# Reshaping a helical minibinder against a barstar-domain protein

Our site had a phenylalanine on a loop as its landmark, right next to a helix lined with aspartates. It belonged to a barstar (barnase inhibitor) domain-containing protein from Parabacteroides, and our sequence may be just one domain of it.

The target: MGNIYFEKDVNVYSMERGVFGHISKVCNKFDLFHEITKVLNYPFEFGNNWDALLDIYRDFSWIDDTDITIIHDDLSMLDENALRIYIEIVKESIILWQKYDDHNVAFIFYEKEKDVIMTIFNGYNPYYG

The starting minibinder, 63 residues long: NLRRKAEYTLFLAYLSYIKFIYYKENPGDSAEDYRDVRYFLSRYIFRRARYKSLLEEIREAEQ

Structure prediction before any mutation:
Amino acid sequence: MGNIYFEKDVNVYSMERGVFGHISKVCNKFDLFHEITKVLNYPFEFGNNWDALLDIYRDFSWIDDTDITIIHDDLSMLDENALRIYIEIVKESIILWQKYDDHNVAFIFYEKEKDVIMTIFNGYNPYYG
Amino acid sequence: NLRRKAEYTLFLAYLSYIKFIYYKENPGDSAEDYRDVRYFLSRYIFRRARYKSLLEEIREAEQ
Repeated sequence: MGNIYFEKDVNVYSMERGVFGHISKVCNKFDLFHEITKVLNYPFEFGNNWDALLDIYRDFSWIDDTDITIIHDDLSMLDENALRIYIEIVKESIILWQKYDDHNVAFIFYEKEKDVIMTIFNGYNPYYG
Repeated sequence: NLRRKAEYTLFLAYLSYIKFIYYKENPGDSAEDYRDVRYFLSRYIFRRARYKSLLEEIREAEQ
């Protein structure tokens, strides 16, 4: 599955076009929501829950750029349940945007988190969820 | 293409409506819970209006 990548140094990425969200270290789900909505310039009042996050990751209609890349510096402080739910939402978004041309959506994570993130990503099957 | 965008916008409106009903029927006592109801209602209203606007664009383009 393309559109999910792991880098040793997420800070050297320079995306000259379409880079939307460089998200610094977050400590909990509400930090994550705040940073995501801030870097994406979400223009509406946010619902502050996981269903609302999935809703915006399916939409992106307020973003004119075709290429949307979200880069996470450090997700290691998220509790196990929050990380699982987030990566499931990431997979939902990737699968969706492979069907629609409006955007090319990609996620970049820190290399040291690869095993945990890919275990969740590969284990999540939206068809049965 | 405009037709696919319209269909997708309507689909998002439908999903917003379902979530609105869910949260309305499963309320809590805090302002945080009311935020979920308000969020999905506003997304439904916005998306339905956007859908109608896209249908007008399609009509104009096909003249």

That phenylalanine was the target's F44, and the aspartates were D51, D55 and D59. Farther along the site lay L96, W97 and Y100. The binder faced this surface with two helices, the first contributing residues such as Y8, L12 and K19, and the second Y39, F40, R43 and R47.

Every structure here was computed, and every effect on binding was inferred from those models, with nothing measured. A script chose the mutations, always in the binder, and applied them to the best design so far, which I'll call the incumbent.

## Trial 1: R4K+R35L

We began with R4, on the first helix, which had no stable contact, and R35, on the second, which lay against the target's G47 and N48. The predicted effect of R4K+R35L was favorable, and the variant became the incumbent. K4 now rested on target Y100, and L35 on target E45 and G47. Leucine may suit the flat surface a glycine leaves exposed, though either mutation could have contributed.

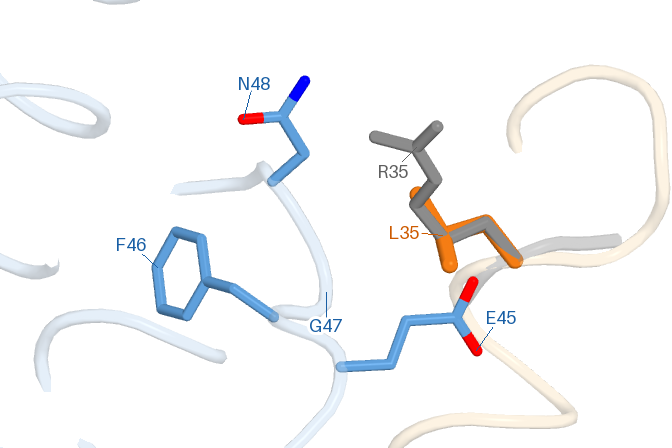
R35L beside target E45, G47 and N48, with the old side chain gray, the new one orange and target residues blue. The close-ups each come from a single predicted structure, whose polar contacts are dashed; a bond that most other predictions lack is treated as absent in the text.

## Trial 2: L35T+R47K

L35 lay on the target's E45 and G47, while R47, on the second helix, formed salt bridges with target D55 and D59. Given L35T+R47K, the variant was expected to fall far short of the incumbent. T35 found no lasting contact, K47 reached only D55, and the binder's R38 lost its salt bridge to target E45. Arginine's broad, charged tip probably spans neighboring aspartates better than lysine's, but the mutations weren't separated.

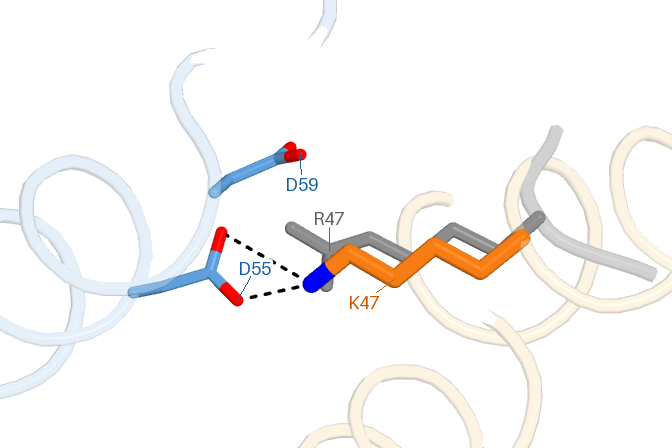
R47K with target D55 and D59.

## Trial 3: K5P+L12A

On the first helix, K5 only grazed the target's D102, and L12 leaned on target D59. After K5P+L12A, predicted binding was greatly reduced, and the variant could not be placed reliably on the target. Proline can disrupt a helix and alanine offers little packing surface, so either might have been responsible.

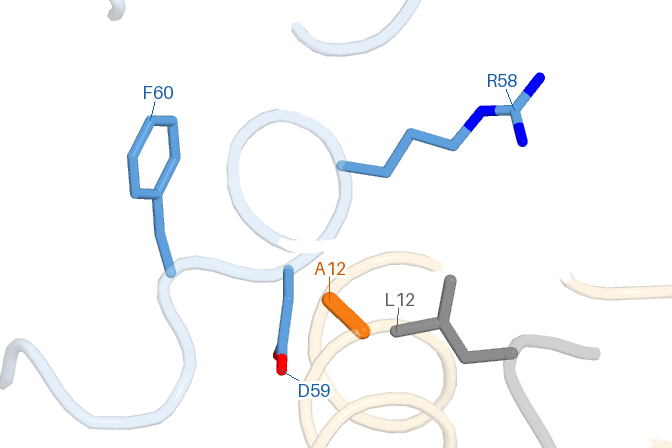
L12A near target R58, D59 and F60, with the variant laid onto the earlier design's pose.

## Trial 4: L35Y

Here L35, still against target E45 and G47, became tyrosine. The modelled effect on binding was unfavorable. Y35 merely brushed those residues, which suggests that a large, rigid ring fitted this loop less snugly than leucine did.

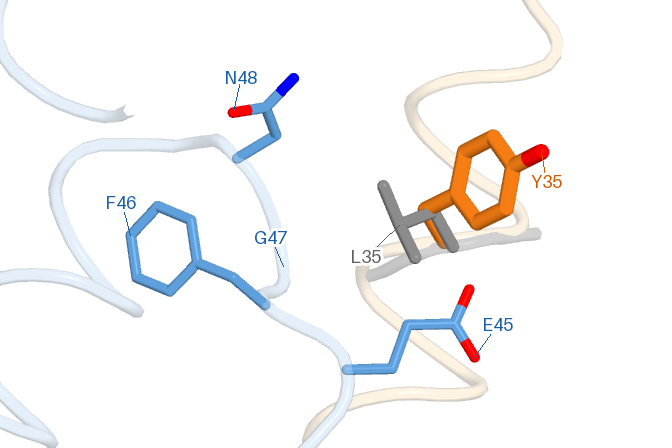
L35Y beside target E45, G47 and N48.

## Trial 5: K4E+R47Q

This pair replaced positive charges: K4, resting on target Y100, and R47, paired with target D55 and D59. With K4E+R47Q, the variant was predicted to trail the incumbent badly, and no trustworthy arrangement of the complex emerged. Glutamine cannot form salt bridges, and glutamate might be repelled by the target's nearby D101 and D102. We couldn't tell which mattered more.

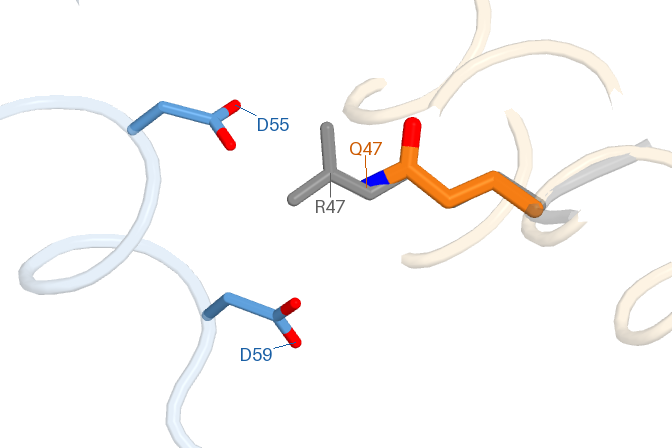
R47Q near target D55 and D59, with the variant laid onto the earlier design's pose.

## Trial 6: F46V

The binder's F46, on the second helix, sat against our landmark, target F44. After F46V, computed binding dropped sharply. Valine kept no stable contact with the target. It is hydrophobic too, but was presumably too short to stand in for one ring meeting another.

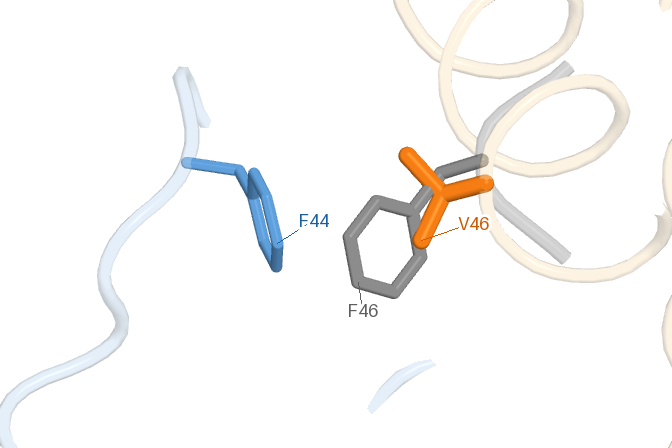
F46V with target F44.

## Trial 7: Y23H+L35M

Y23, on the first helix, hydrogen-bonded to target D51, and L35 covered target E45 and G47. The predicted effect of Y23H+L35M was strongly unfavorable. H23 preserved the hydrogen bond, while M35 touched E45 but no longer G47. Those modest differences didn't explain so large a fall.

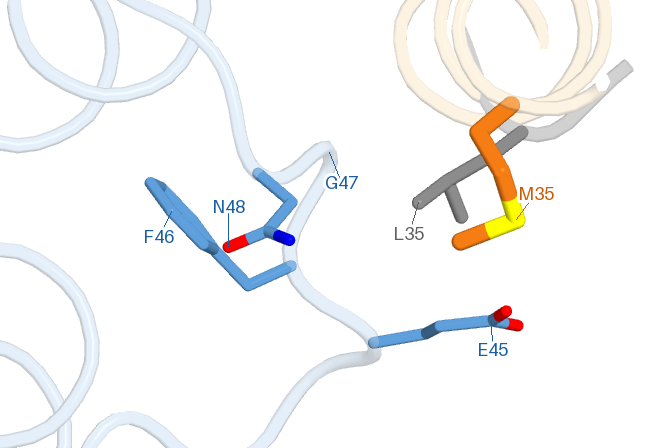
L35M beside target E45, G47 and N48.

## Trial 8: L35R+E56R

Next, L35 on the target's loop went back to arginine, and so far unengaged E56, late in the second helix, became arginine too. Given L35R+E56R, we had a variant expected to bind less well than the incumbent. R35 returned to target G47 and N48, giving up E45, and R56 stayed unengaged. This hinted that leucine had helped in the first trial, although E56R clouded the comparison.

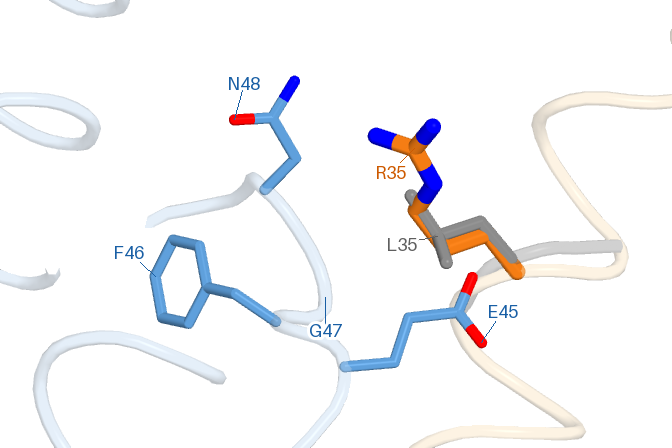
L35R beside target E45, G47 and N48.

## Trial 9: Y8H

Y8, on the first helix, hydrogen-bonded to the backbone of target R58 and nestled against R58, L96 and Y100. After Y8H, predicted binding improved, and this became the incumbent. H8 kept the backbone bond and lay against target L96, W97 and Y100. Nearby, the binder's E7 gained a salt bridge to target K99 and contact with Y100, and its F11 reached target L96. The smaller ring may have let the helix settle closer.

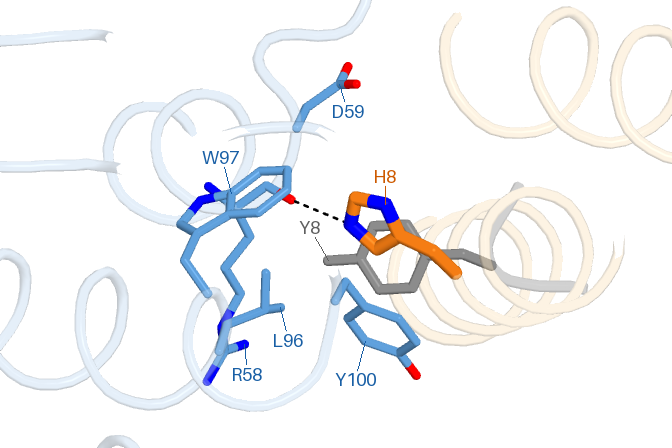
Y8H among target R58, L96, W97 and Y100.

## Trial 10: Y44H+F46Y

On the binder's second helix, Y44 had no regular partner, while F46 met target F44. The computed effect of Y44H+F46Y was roughly neutral, so the incumbent stayed. H44 remained unengaged and Y46 still met F44, although binder F11 left target L96 and binder R50 lost a hydrogen bond to target S61. Set beside the valine result, this suggested that an aromatic ring was what position 46 needed.

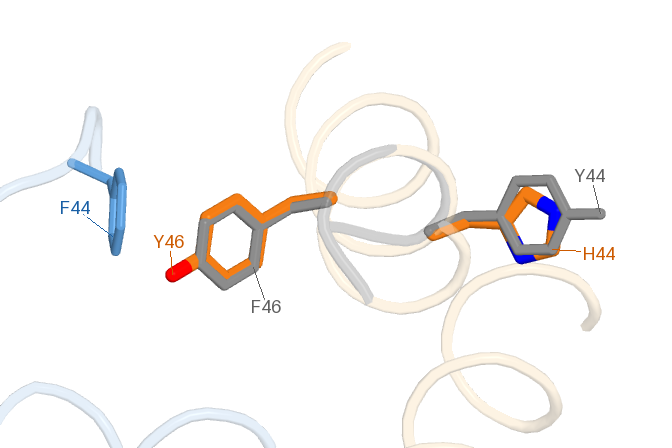
F46Y and Y44H with target F44.

## Trial 11: E7K+D36S

E7 paired with target K99 and touched Y100, while D36, on the second helix, only skimmed target N49. Given E7K+D36S, the variant was expected to roughly equal the incumbent, which we kept. K7 lost the salt bridge and scarcely reached Y100, and H8 left target L96. But S36 hydrogen-bonded to N49, and binder K4 paired with target D101, so gains may have offset losses.

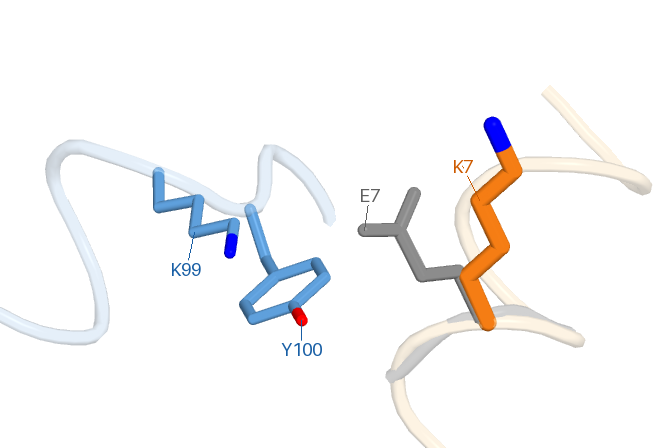
E7K with target K99 and Y100.

## Trial 12: H8M+F40D

H8 held the backbone of target R58 beside L96, W97 and Y100, and F40, on the second helix, lay across target D51 and D55. After H8M+F40D, predicted binding fell steeply, with no dependable placement of the binder. Methionine cannot donate histidine's hydrogen bond, and aspartate would put negative charge against negative charge. Either could have done the damage.

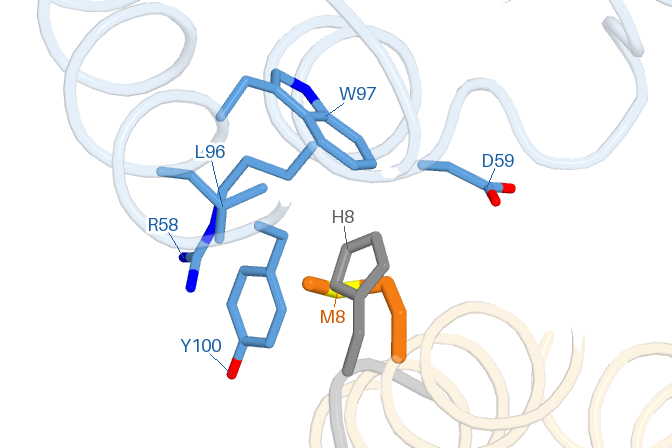
H8M among target R58, L96, W97 and Y100.

## Trial 13: E7V+F40H

Now E7, the partner of target K99 and Y100, changed along with F40, which covered target D51 and D55. The modelled effect of E7V+F40H was very unfavorable. V7 only grazed Y100, and H40 only grazed D51. As with E7K, binder K4 found target D101 and H8 left L96. Since that earlier variant had held its ground, suspicion fell on F40H, without proof.

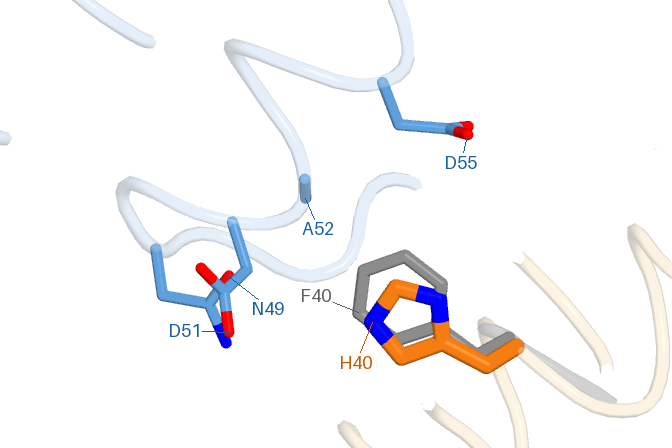
F40H beside target D51, A52 and D55.

## Trial 14: F40M

This time F40, over target D51 and D55, changed alone. With F40M, the variant was predicted to rank far below the incumbent. M40 kept D51 but missed D55, and distant contacts went too, including binder E7 with target K99 and binder L35 with target E45. A broad hydrophobic ring apparently seated the binder on this helix in a way a flexible chain couldn't.

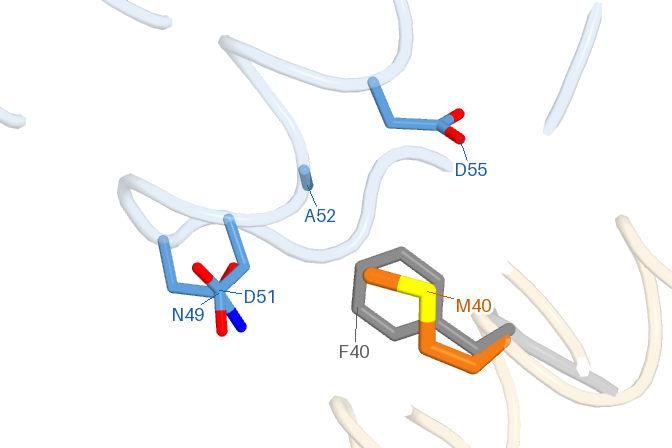
F40M beside target D51, A52 and D55.

## Trial 15: L12F

L12 was tucked against the target's R58 and D59. After L12F, expected binding was much weaker. F12 shifted to R58 and L96, while the binder's H8 and F11 both lost L96, and E7 lost target K99. The added bulk probably crowded its neighbors out of place.

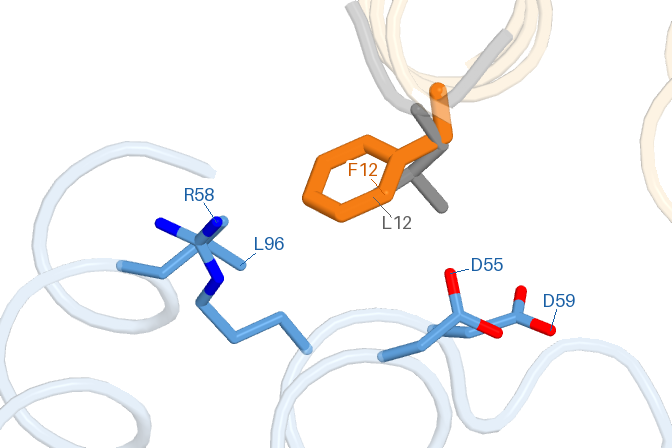
L12F among target R58, D59 and L96.

## Trial 16: L35N

We returned to L35, against target E45 and G47, with asparagine. The predicted effect was unfavorable. N35 made no lasting contact, and the binder's Y39, a turn away, lost its hydrogen bond and packing with target D55. Asparagine resembles leucine in shape but is polar, so nonpolar surface seemed to matter here as well as fit.

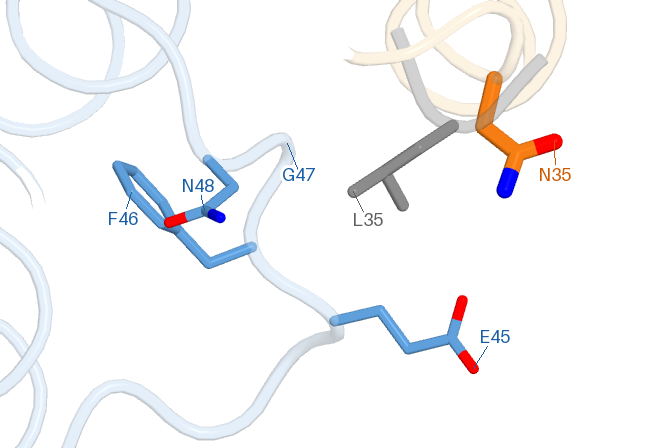
L35N beside target E45, G47 and N48.

## Trial 17: R43G

R43, on the second helix, lay along target F44 and formed a salt bridge with target D59. Given R43G, the variant was expected to fall well behind the incumbent, by a wide margin. Glycine kept neither contact. Losing both packing and charge was the likely cause, and glycine may also have loosened the helix.

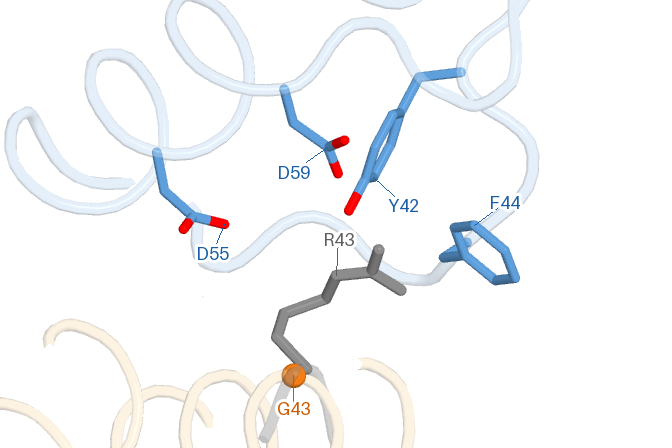
R43G near target F44, D55 and D59.

## Trial 18: L35E+R59A

L35, on target E45 and G47, was changed together with the binder's R59, which had no stable contact. After L35E+R59A, computed binding was reduced. Neither new residue engaged the target. Glutamate beside the target's E45 was a plausible culprit, though R59A also removed positive charge from a binder facing an acidic site.

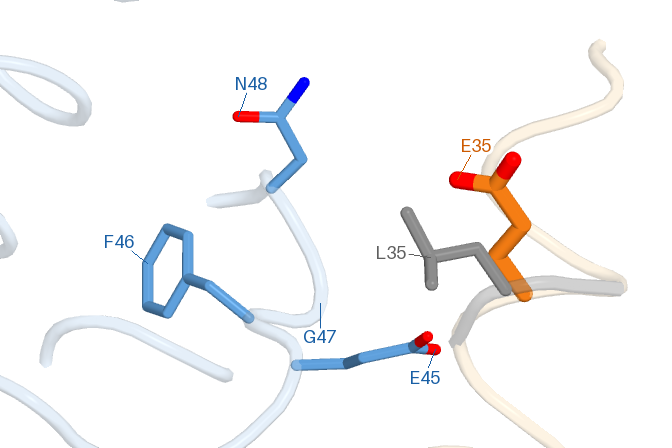
L35E beside target E45, G47 and N48.

## Trial 19: K4R+K19L

In this incumbent, K4 only brushed target K99, Y100 and D101, while K19, on the first helix, lay against target D51 in a salt bridge. The predicted effect of K4R+K19L was heavily unfavorable. R4 gained a hydrogen bond to the backbone of K99, but L19 hardly reached D51, and binder E7 lost both K99 and Y100. Leaving D51 without its lysine was a likely cost, although the mutations weren't tested apart.

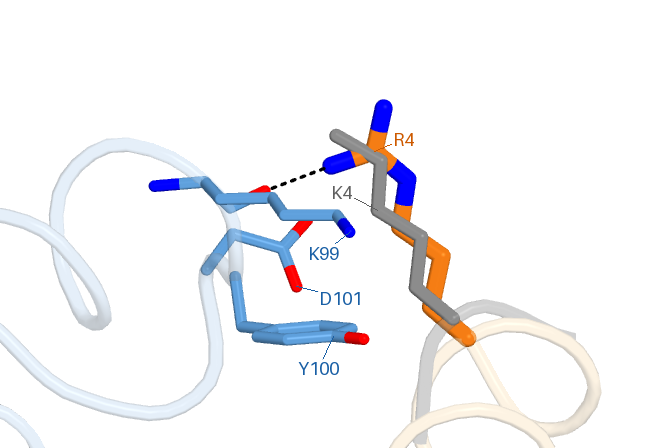
K4R with target K99, Y100 and D101.

## What this target wanted

The best design came from trial 9 and carried R4K+Y8H+R35L. It was predicted to bind far better than the start, with a confidently modelled interface.

Its sequence: NLRKKAEHTLFLAYLSYIKFIYYKENPGDSAEDYLDVRYFLSRYIFRRARYKSLLEEIREAEQ

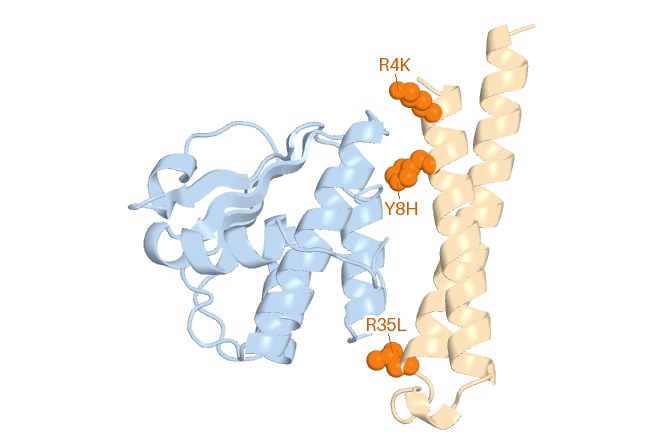
The whole final complex, with the target pale blue, the binder pale orange and the side chains that differ from the start as orange spheres.

The predictions favored meeting the target's aspartates with positive charge: binder K19 at D51, R43 at D59, and R47 across D55 and D59, though only R43 was tested alone. They also favored rings, with phenylalanine at binder position 40 over target D51 and D55, and phenylalanine or tyrosine at 46 against target F44. The binder's Y39, never mutated, sat centrally, hydrogen-bonding to target Y42 and D55.

Elsewhere, the models preferred moderate size: histidine at binder position 8, bonded to the target's R58 backbone beside W97, leucine at 12 against target R58 and D59, and leucine at 35 on the target's E45 and G47. They argued against extra bulk at 12, large or polar side chains at 35, giving up the rings at 40 and 46, and stripping away the positive charges that faced the aspartates.